Client: Which surface of the target does this antibody Fv cover?

Consultant: It covers the N-terminal helix and neighbouring strands of a nucleotidyltransferase family protein from Candidatus Uhrbacteria. All structures and binding effects here are computed predictions, not experimental measurements.

Client: The target sequence is: MQKIDIVHIIEEDECMMKVLRAVYTLQLPDWWIGAGFIRNKIWDMLQGEGCVPPGDIDVVYFDPANLLEDQEKIYEHQLENIYPTGKWSVKNMARMHVVNGDDPYVSSLDAIAHWPETATAVAVTLDESEKVLFQTPHGADDLLQMIIRPTPVFKKKLEEFRRRTEKKNWKEKWSKVQIKG

The starting design is: VH: DVQLQESGPSLVKPSQTLSLTCSVTGDSVTSDSWSWIRKFPGNRLEYMGYVIVIGITFYNPSLKSRISITRDTSKNQYYLDLNSVTTEDTATYYCANGDFGYWGQGTLVTVSA VL: DIVLTQSPATLSVTPGNSVSLSCRASQSIYQDLHWYQQKSHESPRLLIKYAETLESGIPSRFSGSGSGTDFTLSINSVETEDFGMYFCQQSFSLPLTFGGGTKLEIK

This is the structural model for those sequences.
Amino acid sequence: MQKIDIVHIIEEDECMMKVLRAVYTLQLPDWWIGAGFIRNKIWDMLQGEGCVPPGDIDVVYFDPANLLEDQEKIYEHQLENIYPTGKWSVKNMARMHVVNGDDPYVSSLDAIAHWPETATAVAVTLDESEKVLFQTPHGADDLLQMIIRPTPVFKKKLEEFRRRTEKKNWKEKWSKVQIKG
Amino acid sequence: DVQLQESGPSLVKPSQTLSLTCSVTGDSVTSDSWSWIRKFPGNRLEYMGYVIVIGITFYNPSLKSRISITRDTSKNQYYLDLNSVTTEDTATYYCANGDFGYWGQGTLVTVSA
Amino acid sequence: DIVLTQSPATLSVTPGNSVSLSCRASQSIYQDLHWYQQKSHESPRLLIKYAETLESGIPSRFSGSGSGTDFTLSINSVETEDFGMYFCQQSFSLPLTFGGGTKLEIK
Repeated sequence: MQKIDIVHIIEEDECMMKVLRAVYTLQLPDWWIGAGFIRNKIWDMLQGEGCVPPGDIDVVYFDPANLLEDQEKIYEHQLENIYPTGKWSVKNMARMHVVNGDDPYVSSLDAIAHWPETATAVAVTLDESEKVLFQTPHGADDLLQMIIRPTPVFKKKLEEFRRRTEKKNWKEKWSKVQIKG
Repeated sequence: DVQLQESGPSLVKPSQTLSLTCSVTGDSVTSDSWSWIRKFPGNRLEYMGYVIVIGITFYNPSLKSRISITRDTSKNQYYLDLNSVTTEDTATYYCANGDFGYWGQGTLVTVSA
Repeated sequence: DIVLTQSPATLSVTPGNSVSLSCRASQSIYQDLHWYQQKSHESPRLLIKYAETLESGIPSRFSGSGSGTDFTLSINSVETEDFGMYFCQQSFSLPLTFGGGTKLEIK
């Protein structure tokens, strides 16, 4: 399976496309949906699962002109009205470097590149033609091979990476997952 | 090591169906994505379509009503069917794996009355 | 569909000299751009994947660079076995598309 296959899988999935179209209507600057939205779908499919509703939906955007956390909550409320799931998370990456202990990010994809696992540091967005755009700052190989591996940033924070891996216990849900790190 | 080989007719009449087989050795046909690509006279390459590991297909919109890609896991093969061919379908046809790291040798198909 | 424009169409070079081949995309494709070599009567051969990553078994005189819309394949000190066709290909969006090619020929 290749990176482009993920684009095709998502464009053919009505559940995922409804989520992407909902976020698109907000017209957020530099918005992406990342992490488990993609990873969980691909890993469910690799283990023979059918159409499974998404779990938590992590929306990120980049707007240095409005850093108010209340604005993120307004967007979460708007999304819940469009597509009720109770699982929306909306974060402005222009403010999140303080919370994460990083230098300021230059874009949403830059922020995503700092996430804990390479298979988690993946993201999708939707263009005006309803084409899915898929990006993987550290490549898609670990996602496609079901490997949990720290990103370069988290290779410097291995205790935090290991505590997260233990808490998440991904191998319980996906028995084919391999932990490298 | 993965090897791909195309087989099928070298001459097809207009309006007929062009049918090609790709035989895969060294990997399972269900372990990767498998593509058909063709090269026209004049060196223009066209991606025709593929089947991904879970059986979903994609067909180039330029061919969508005429093309079918299928696979047979028992023979470890996948297939191209191109309906209603014209002389403009004269090309060298290649099978390839998902990242295009492995290609077949190519088979020239001429469409002529 | 994403259009890839390769230039020049033909490039004549004396062995030992270095060359650069251009590929321009009709929209940003980030780094989802790959390079292939095809010699007469052979199948295409993958050289560079994801703009900059050299495929295993490819000589180090080949290198790739670029992102967004502008991409370059460089061959340092061209050897006689390097003559042939070179194609770029994008994997950003379906359908996958190829450039029109650059013919590298002996001067």

How do they meet?

Consultant: Numbering runs sequentially along each chain. HC and LC mark the binder's heavy and light chains, and unprefixed residues are the target's. On the helix, HC S33 and HC Y50 hydrogen-bond to D5, the HC CDR2 loop gathers around H8, the LC CDR3 loop covers I4, and LC D32 forms a salt bridge with K3. Each mutant is built from, and compared with, the best design so far, the incumbent.

Client: Briefly, what does LC L94→S do to binding?

Consultant: It impairs predicted binding. The leucine lies against I4 and H8. Serine keeps the backbone hydrogen bond to K131 but loses both packing contacts, probably because it is too small and polar to cover that face of the helix. Leucine stays.

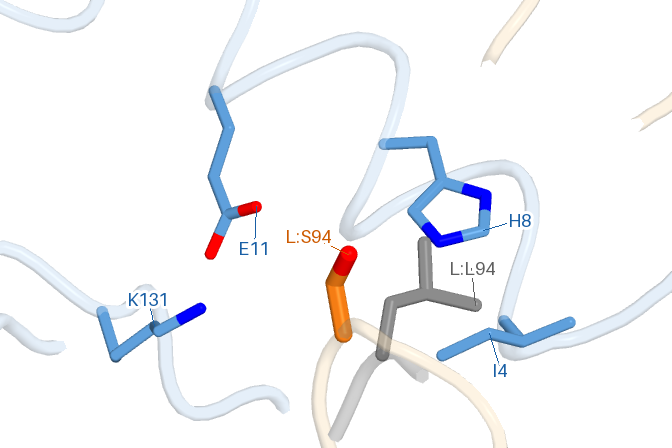
LC L94→S is shown near I4, H8 and K131, with the old side chain gray, the new one orange and target residues blue. Only one of the repeated predictions is pictured each time, with dashes for its possible hydrogen bonds; the discussion ignores those that don't recur across predictions.

Client: In which direction does binding move with HC Y50→W plus HC I52→R?

Consultant: Sharply downward, in the prediction. The tyrosine hydrogen-bonds to D5 and the isoleucine rests on D5 and I9, whereas the mutant cannot be placed reliably. Two larger side chains may crowd the helix, though neither can be blamed separately. Both are dropped.

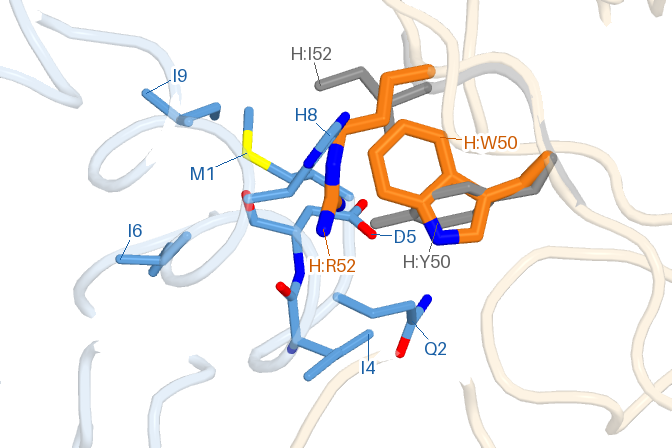
HC Y50→W and HC I52→R are laid onto the incumbent's pose near D5, H8 and I9.

Client: Compared with the incumbent, does HC I54→F improve binding?

Consultant: Yes, predicted binding improves. Isoleucine at this CDR2 position reaches only M45, while phenylalanine also meets M1 and I9. The broader ring seems to span this hydrophobic patch better. This mutant becomes the incumbent.

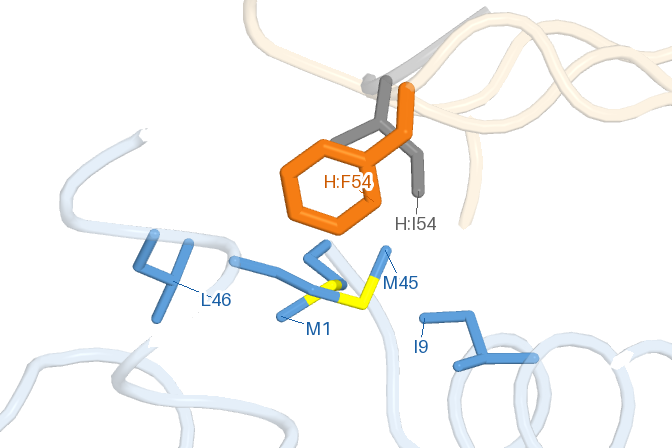
HC I54→F is shown with M1, I9, M45 and L46.

Client: Would HC D32→Y outcompete the incumbent?

Consultant: No, it is predicted to lose by a wide margin. This CDR1 aspartate only grazes M1 and Q2, and tyrosine finds no lasting contact. Such faint contacts do not explain so large a drop. Aspartate stays.

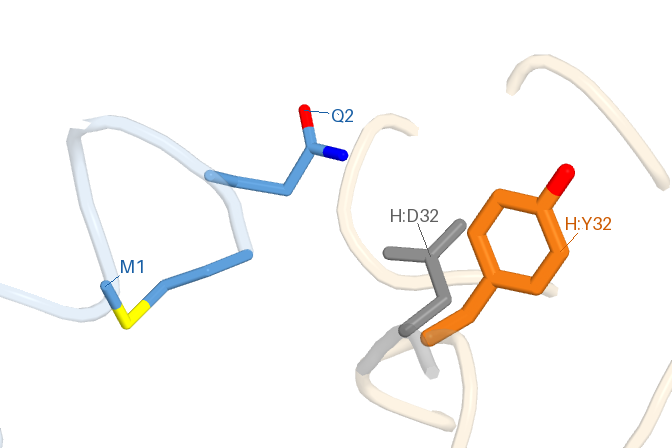
HC D32→Y is shown beside M1 and Q2.

Client: How would binding shift with LC L96→F?

Consultant: It is expected to weaken greatly. The leucine, in CDR3, sits against I4, and with phenylalanine no dependable binding arrangement emerges. Both are hydrophobic, so the likelier problem is a rigid ring in limited space. The incumbent stands.

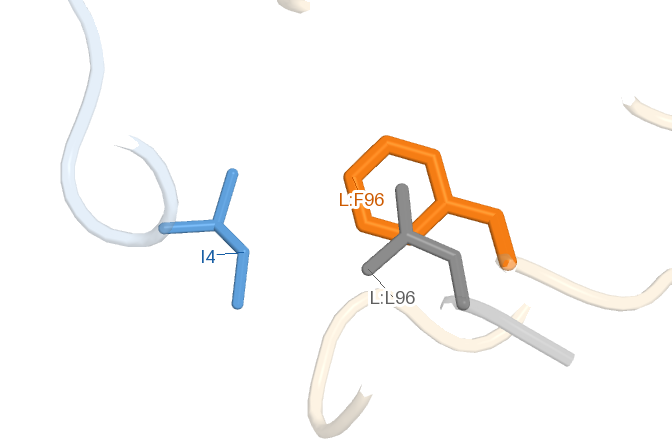
LC L96→F is shown next to I4.

Client: Would HC S33→H with HC Y50→V tighten or loosen the grip?

Consultant: Loosen it considerably, by the prediction. Both original hydroxyls hydrogen-bond to D5, and the tyrosine also leans on D5 and H8. The mutant's placement is uncertain. Stripping the carboxylate of those partners is a plausible cause, but the mutations' effects cannot be separated. Neither is kept.

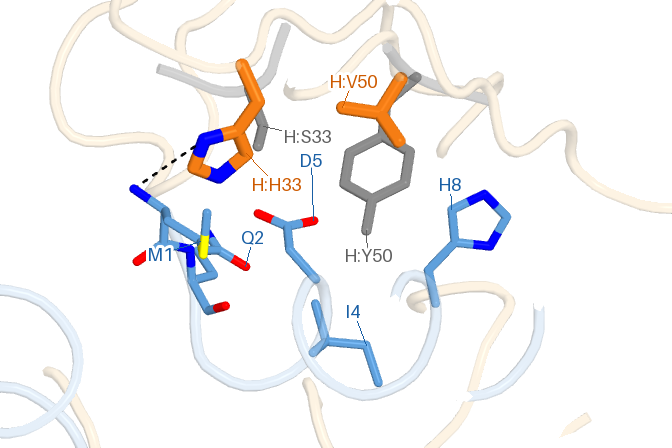
HC S33→H and HC Y50→V are shown around D5 and H8.

Client: In short, HC F58→L and binding?

Consultant: It badly impairs modelled binding. The CDR2 phenylalanine lies against H8, and the leucine mutant has no trustworthy pose. A flat aromatic face may suit the histidine ring better than a branched chain does. Phenylalanine stays.

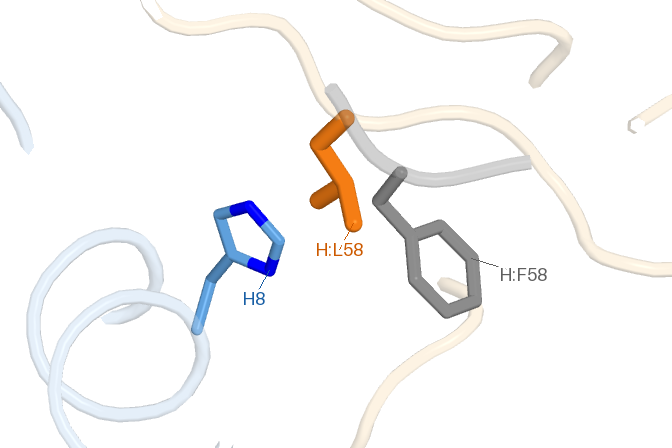
HC F58→L is shown beside H8.

Client: Which way does binding go with HC F54→Y?

Consultant: Steeply downward, as computed. Tyrosine still touches M45 and adds a hydrogen bond to its backbone, but gives up M1 and I9, while HC I56 loses H8. Satisfying the hydroxyl may draw the ring off the hydrophobic patch. The incumbent keeps phenylalanine.

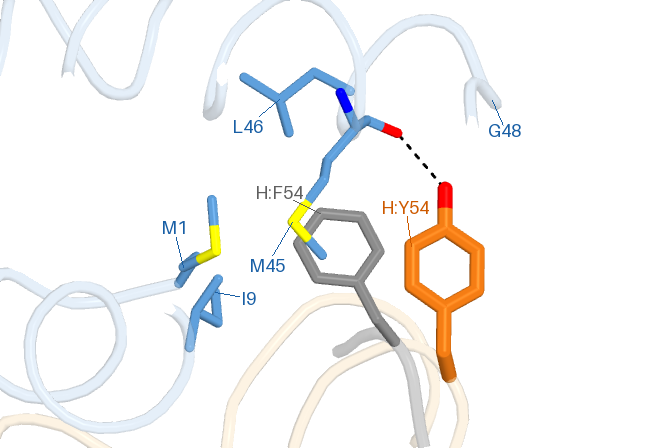
HC F54→Y is shown with M1, I9, M45 and L46.

Client: Does HC I56→M bind better than the incumbent?

Consultant: Yes, it is predicted to. Isoleucine contacts just H8, while methionine extends along H8, I9 and E12, and nearby HC I52 gains contact with H8. A longer, flexible chain appears to follow the helix surface more closely. This mutation is carried forward.

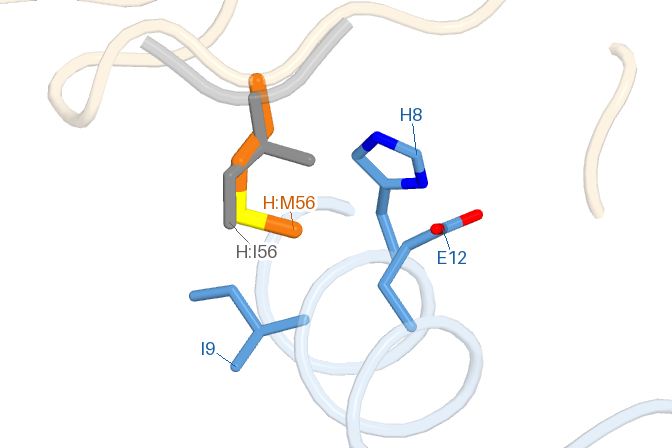
HC I56→M is shown alongside H8, I9 and E12.

Client: Would LC L94→F beat the incumbent to the target?

Consultant: No, the prediction has it losing heavily. Phenylalanine retains H8 but loses the leucine's contact with I4 and its backbone hydrogen bond to K131. HC M56 also comes away from H8 and I9. Despite new hydrogen bonds elsewhere, the ring seems to unsettle the interface in these surroundings. The incumbent is unchanged.

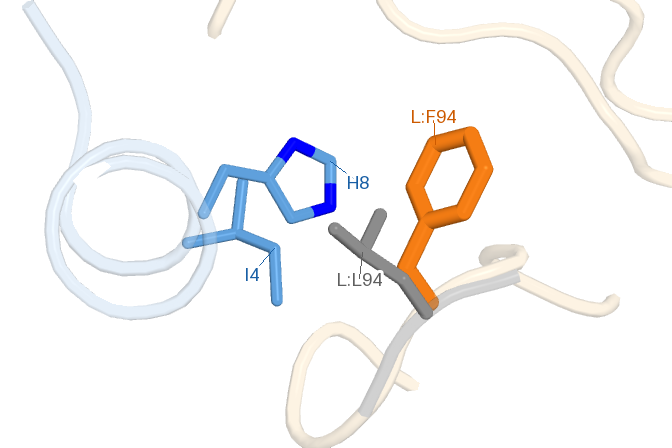
LC L94→F is shown near I4 and H8.

Client: How would binding shift if the binder took on LC F92→V and LC L94→F together?

Consultant: It is predicted to strengthen. LC V92 trades the old ring's packing against L133 for glancing contacts. LC F94 now holds I4, H8 and the backbone bond to K131, as leucine does, and adds V7.

The only difference from the previous mutant is the valine, so shrinking LC position 92 plausibly lets the loop seat a ring at LC position 94. No mutant shows what the valine does alone. The pair joins the incumbent.

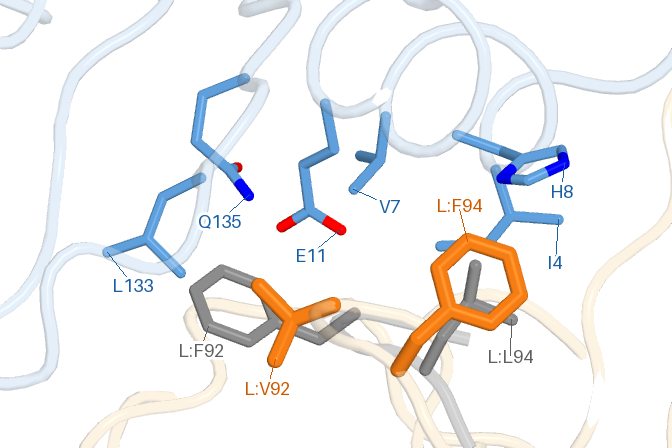
LC F92→V and LC L94→F are shown with I4, V7, H8 and L133.

Client: Does LC S93→K tighten the grip or loosen it?

Consultant: It loosens the predicted grip. Serine merely brushes I4 and K131, whereas lysine reaches L133 and forms a salt bridge with D127. However, HC M56 loses H8 and I9, and HC T57 loses its backbone bond to H8. The new charge pair apparently cannot repay those losses on the helix. Serine stays.

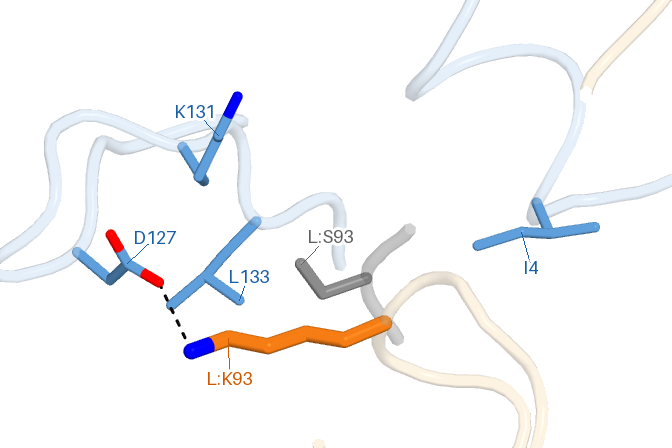
LC S93→K is shown near D127, K131 and L133.

Client: Briefly, how does LC S91→F affect binding?

Consultant: No real effect is predicted. Either side chain only skims I4, so the ring adds little, and HC D99 loses its contact with Q2 without evident cost. The mutation is not adopted.

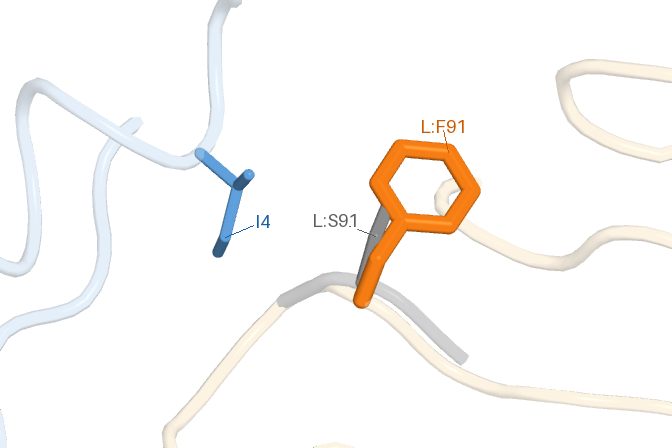
LC S91→F is shown beside I4.

Client: What direction does binding take with LC F94→A?

Consultant: Downward, according to the prediction. Alanine keeps H8 and the backbone bond to K131 but no longer reaches I4 or V7, and some HC contacts with Q2 and H8 go too. As with serine earlier, a small side chain probably leaves this hydrophobic surface poorly covered. Phenylalanine remains.

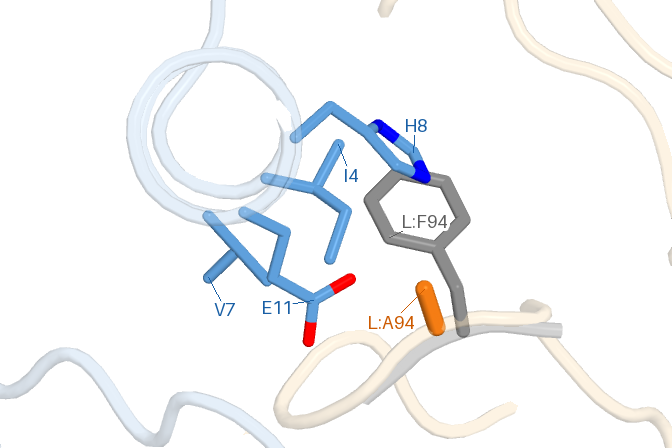
LC F94→A is shown with I4, V7, H8 and E11.

Client: Against the incumbent, is binding improved by LC Y30→K?

Consultant: No, predicted binding declines severely. This CDR1 tyrosine nestles against W32, L109 and Q135, and the lysine mutant yields no convincing complex. A flexible, charged chain is presumably a poor substitute for a ring on that largely nonpolar patch. Tyrosine stays.

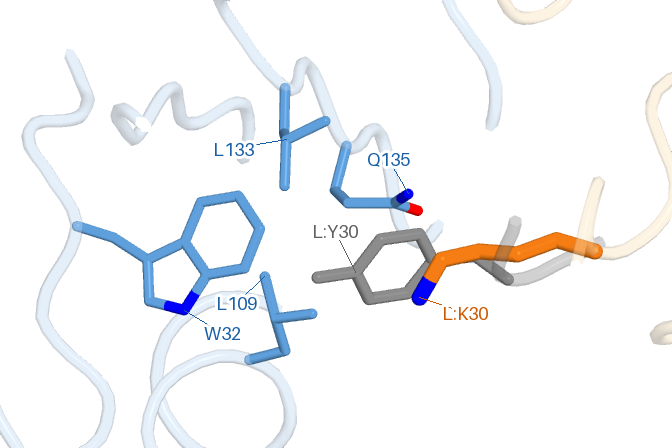
LC Y30→K is shown near W32, L109 and Q135.

Client: Would HC T57→L outcompete the incumbent?

Consultant: Plausibly not; they are predicted to be evenly matched. Both residues hydrogen-bond to H8 through the backbone, which may be why the side chain matters little. Threonine is retained.

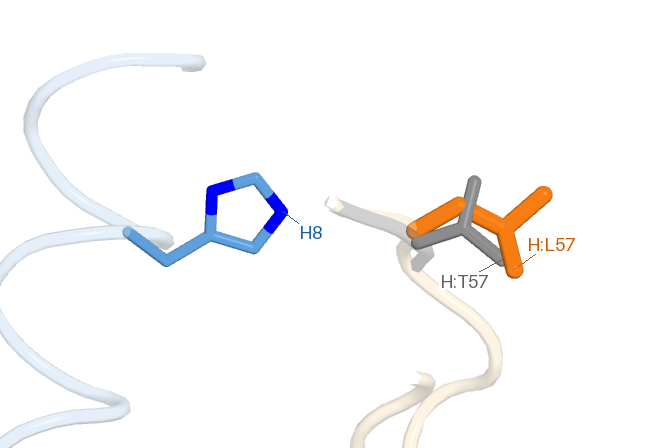
HC T57→L is shown next to H8.

Client: Which design is best overall?

Consultant: The one carrying HC I54→F, HC I56→M, LC F92→V and LC L94→F. Its predicted binding is far better than the starting design's, and its interface is modelled with confidence.

Its sequence is: VH: DVQLQESGPSLVKPSQTLSLTCSVTGDSVTSDSWSWIRKFPGNRLEYMGYVIVFGMTFYNPSLKSRISITRDTSKNQYYLDLNSVTTEDTATYYCANGDFGYWGQGTLVTVSA VL: DIVLTQSPATLSVTPGNSVSLSCRASQSIYQDLHWYQQKSHESPRLLIKYAETLESGIPSRFSGSGSGTDFTLSINSVETEDFGMYFCQQSVSFPLTFGGGTKLEIK

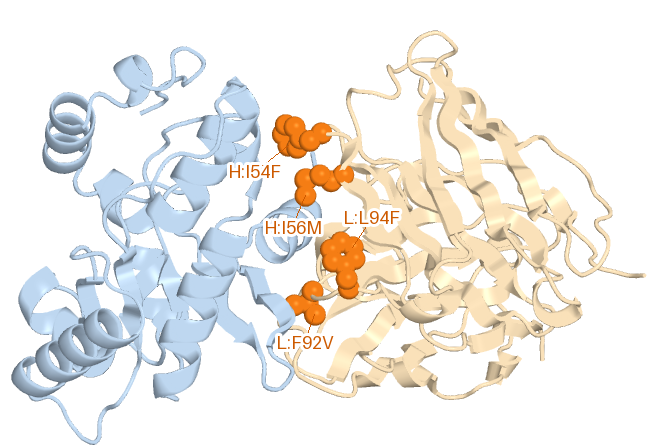
The whole final complex is shown with the target pale blue, the binder pale orange and side chains that differ from the start as orange spheres.

Client: What does this target want from a binder?

Consultant: The predictions favor close nonpolar coverage of the N-terminal helix around a few polar anchors. That means phenylalanine at HC 54 for M1, I9 and M45, methionine at HC 56 along H8, I9 and E12, and an aromatic ring at HC 58 against H8. They also favor leucine at LC 96 on I4, tyrosine at LC 30 by W32, and phenylalanine at LC 94 over I4, V7 and H8, provided the smaller valine occupies LC 92.

The anchors are the hydroxyls of HC S33 and HC Y50 on D5, HC D32, which hydrogen-bonds to Q2 in the final design, and the salt bridge from LC D32 to K3, which no mutant probes.

The predictions argue against extra bulk at HC 32 or LC 96, a ring hydroxyl at HC 54, small residues at LC 94, and lysine at LC 30 or LC 93. Above all, they disfavor gaining a hydrogen bond or salt bridge at the expense of packing along the helix.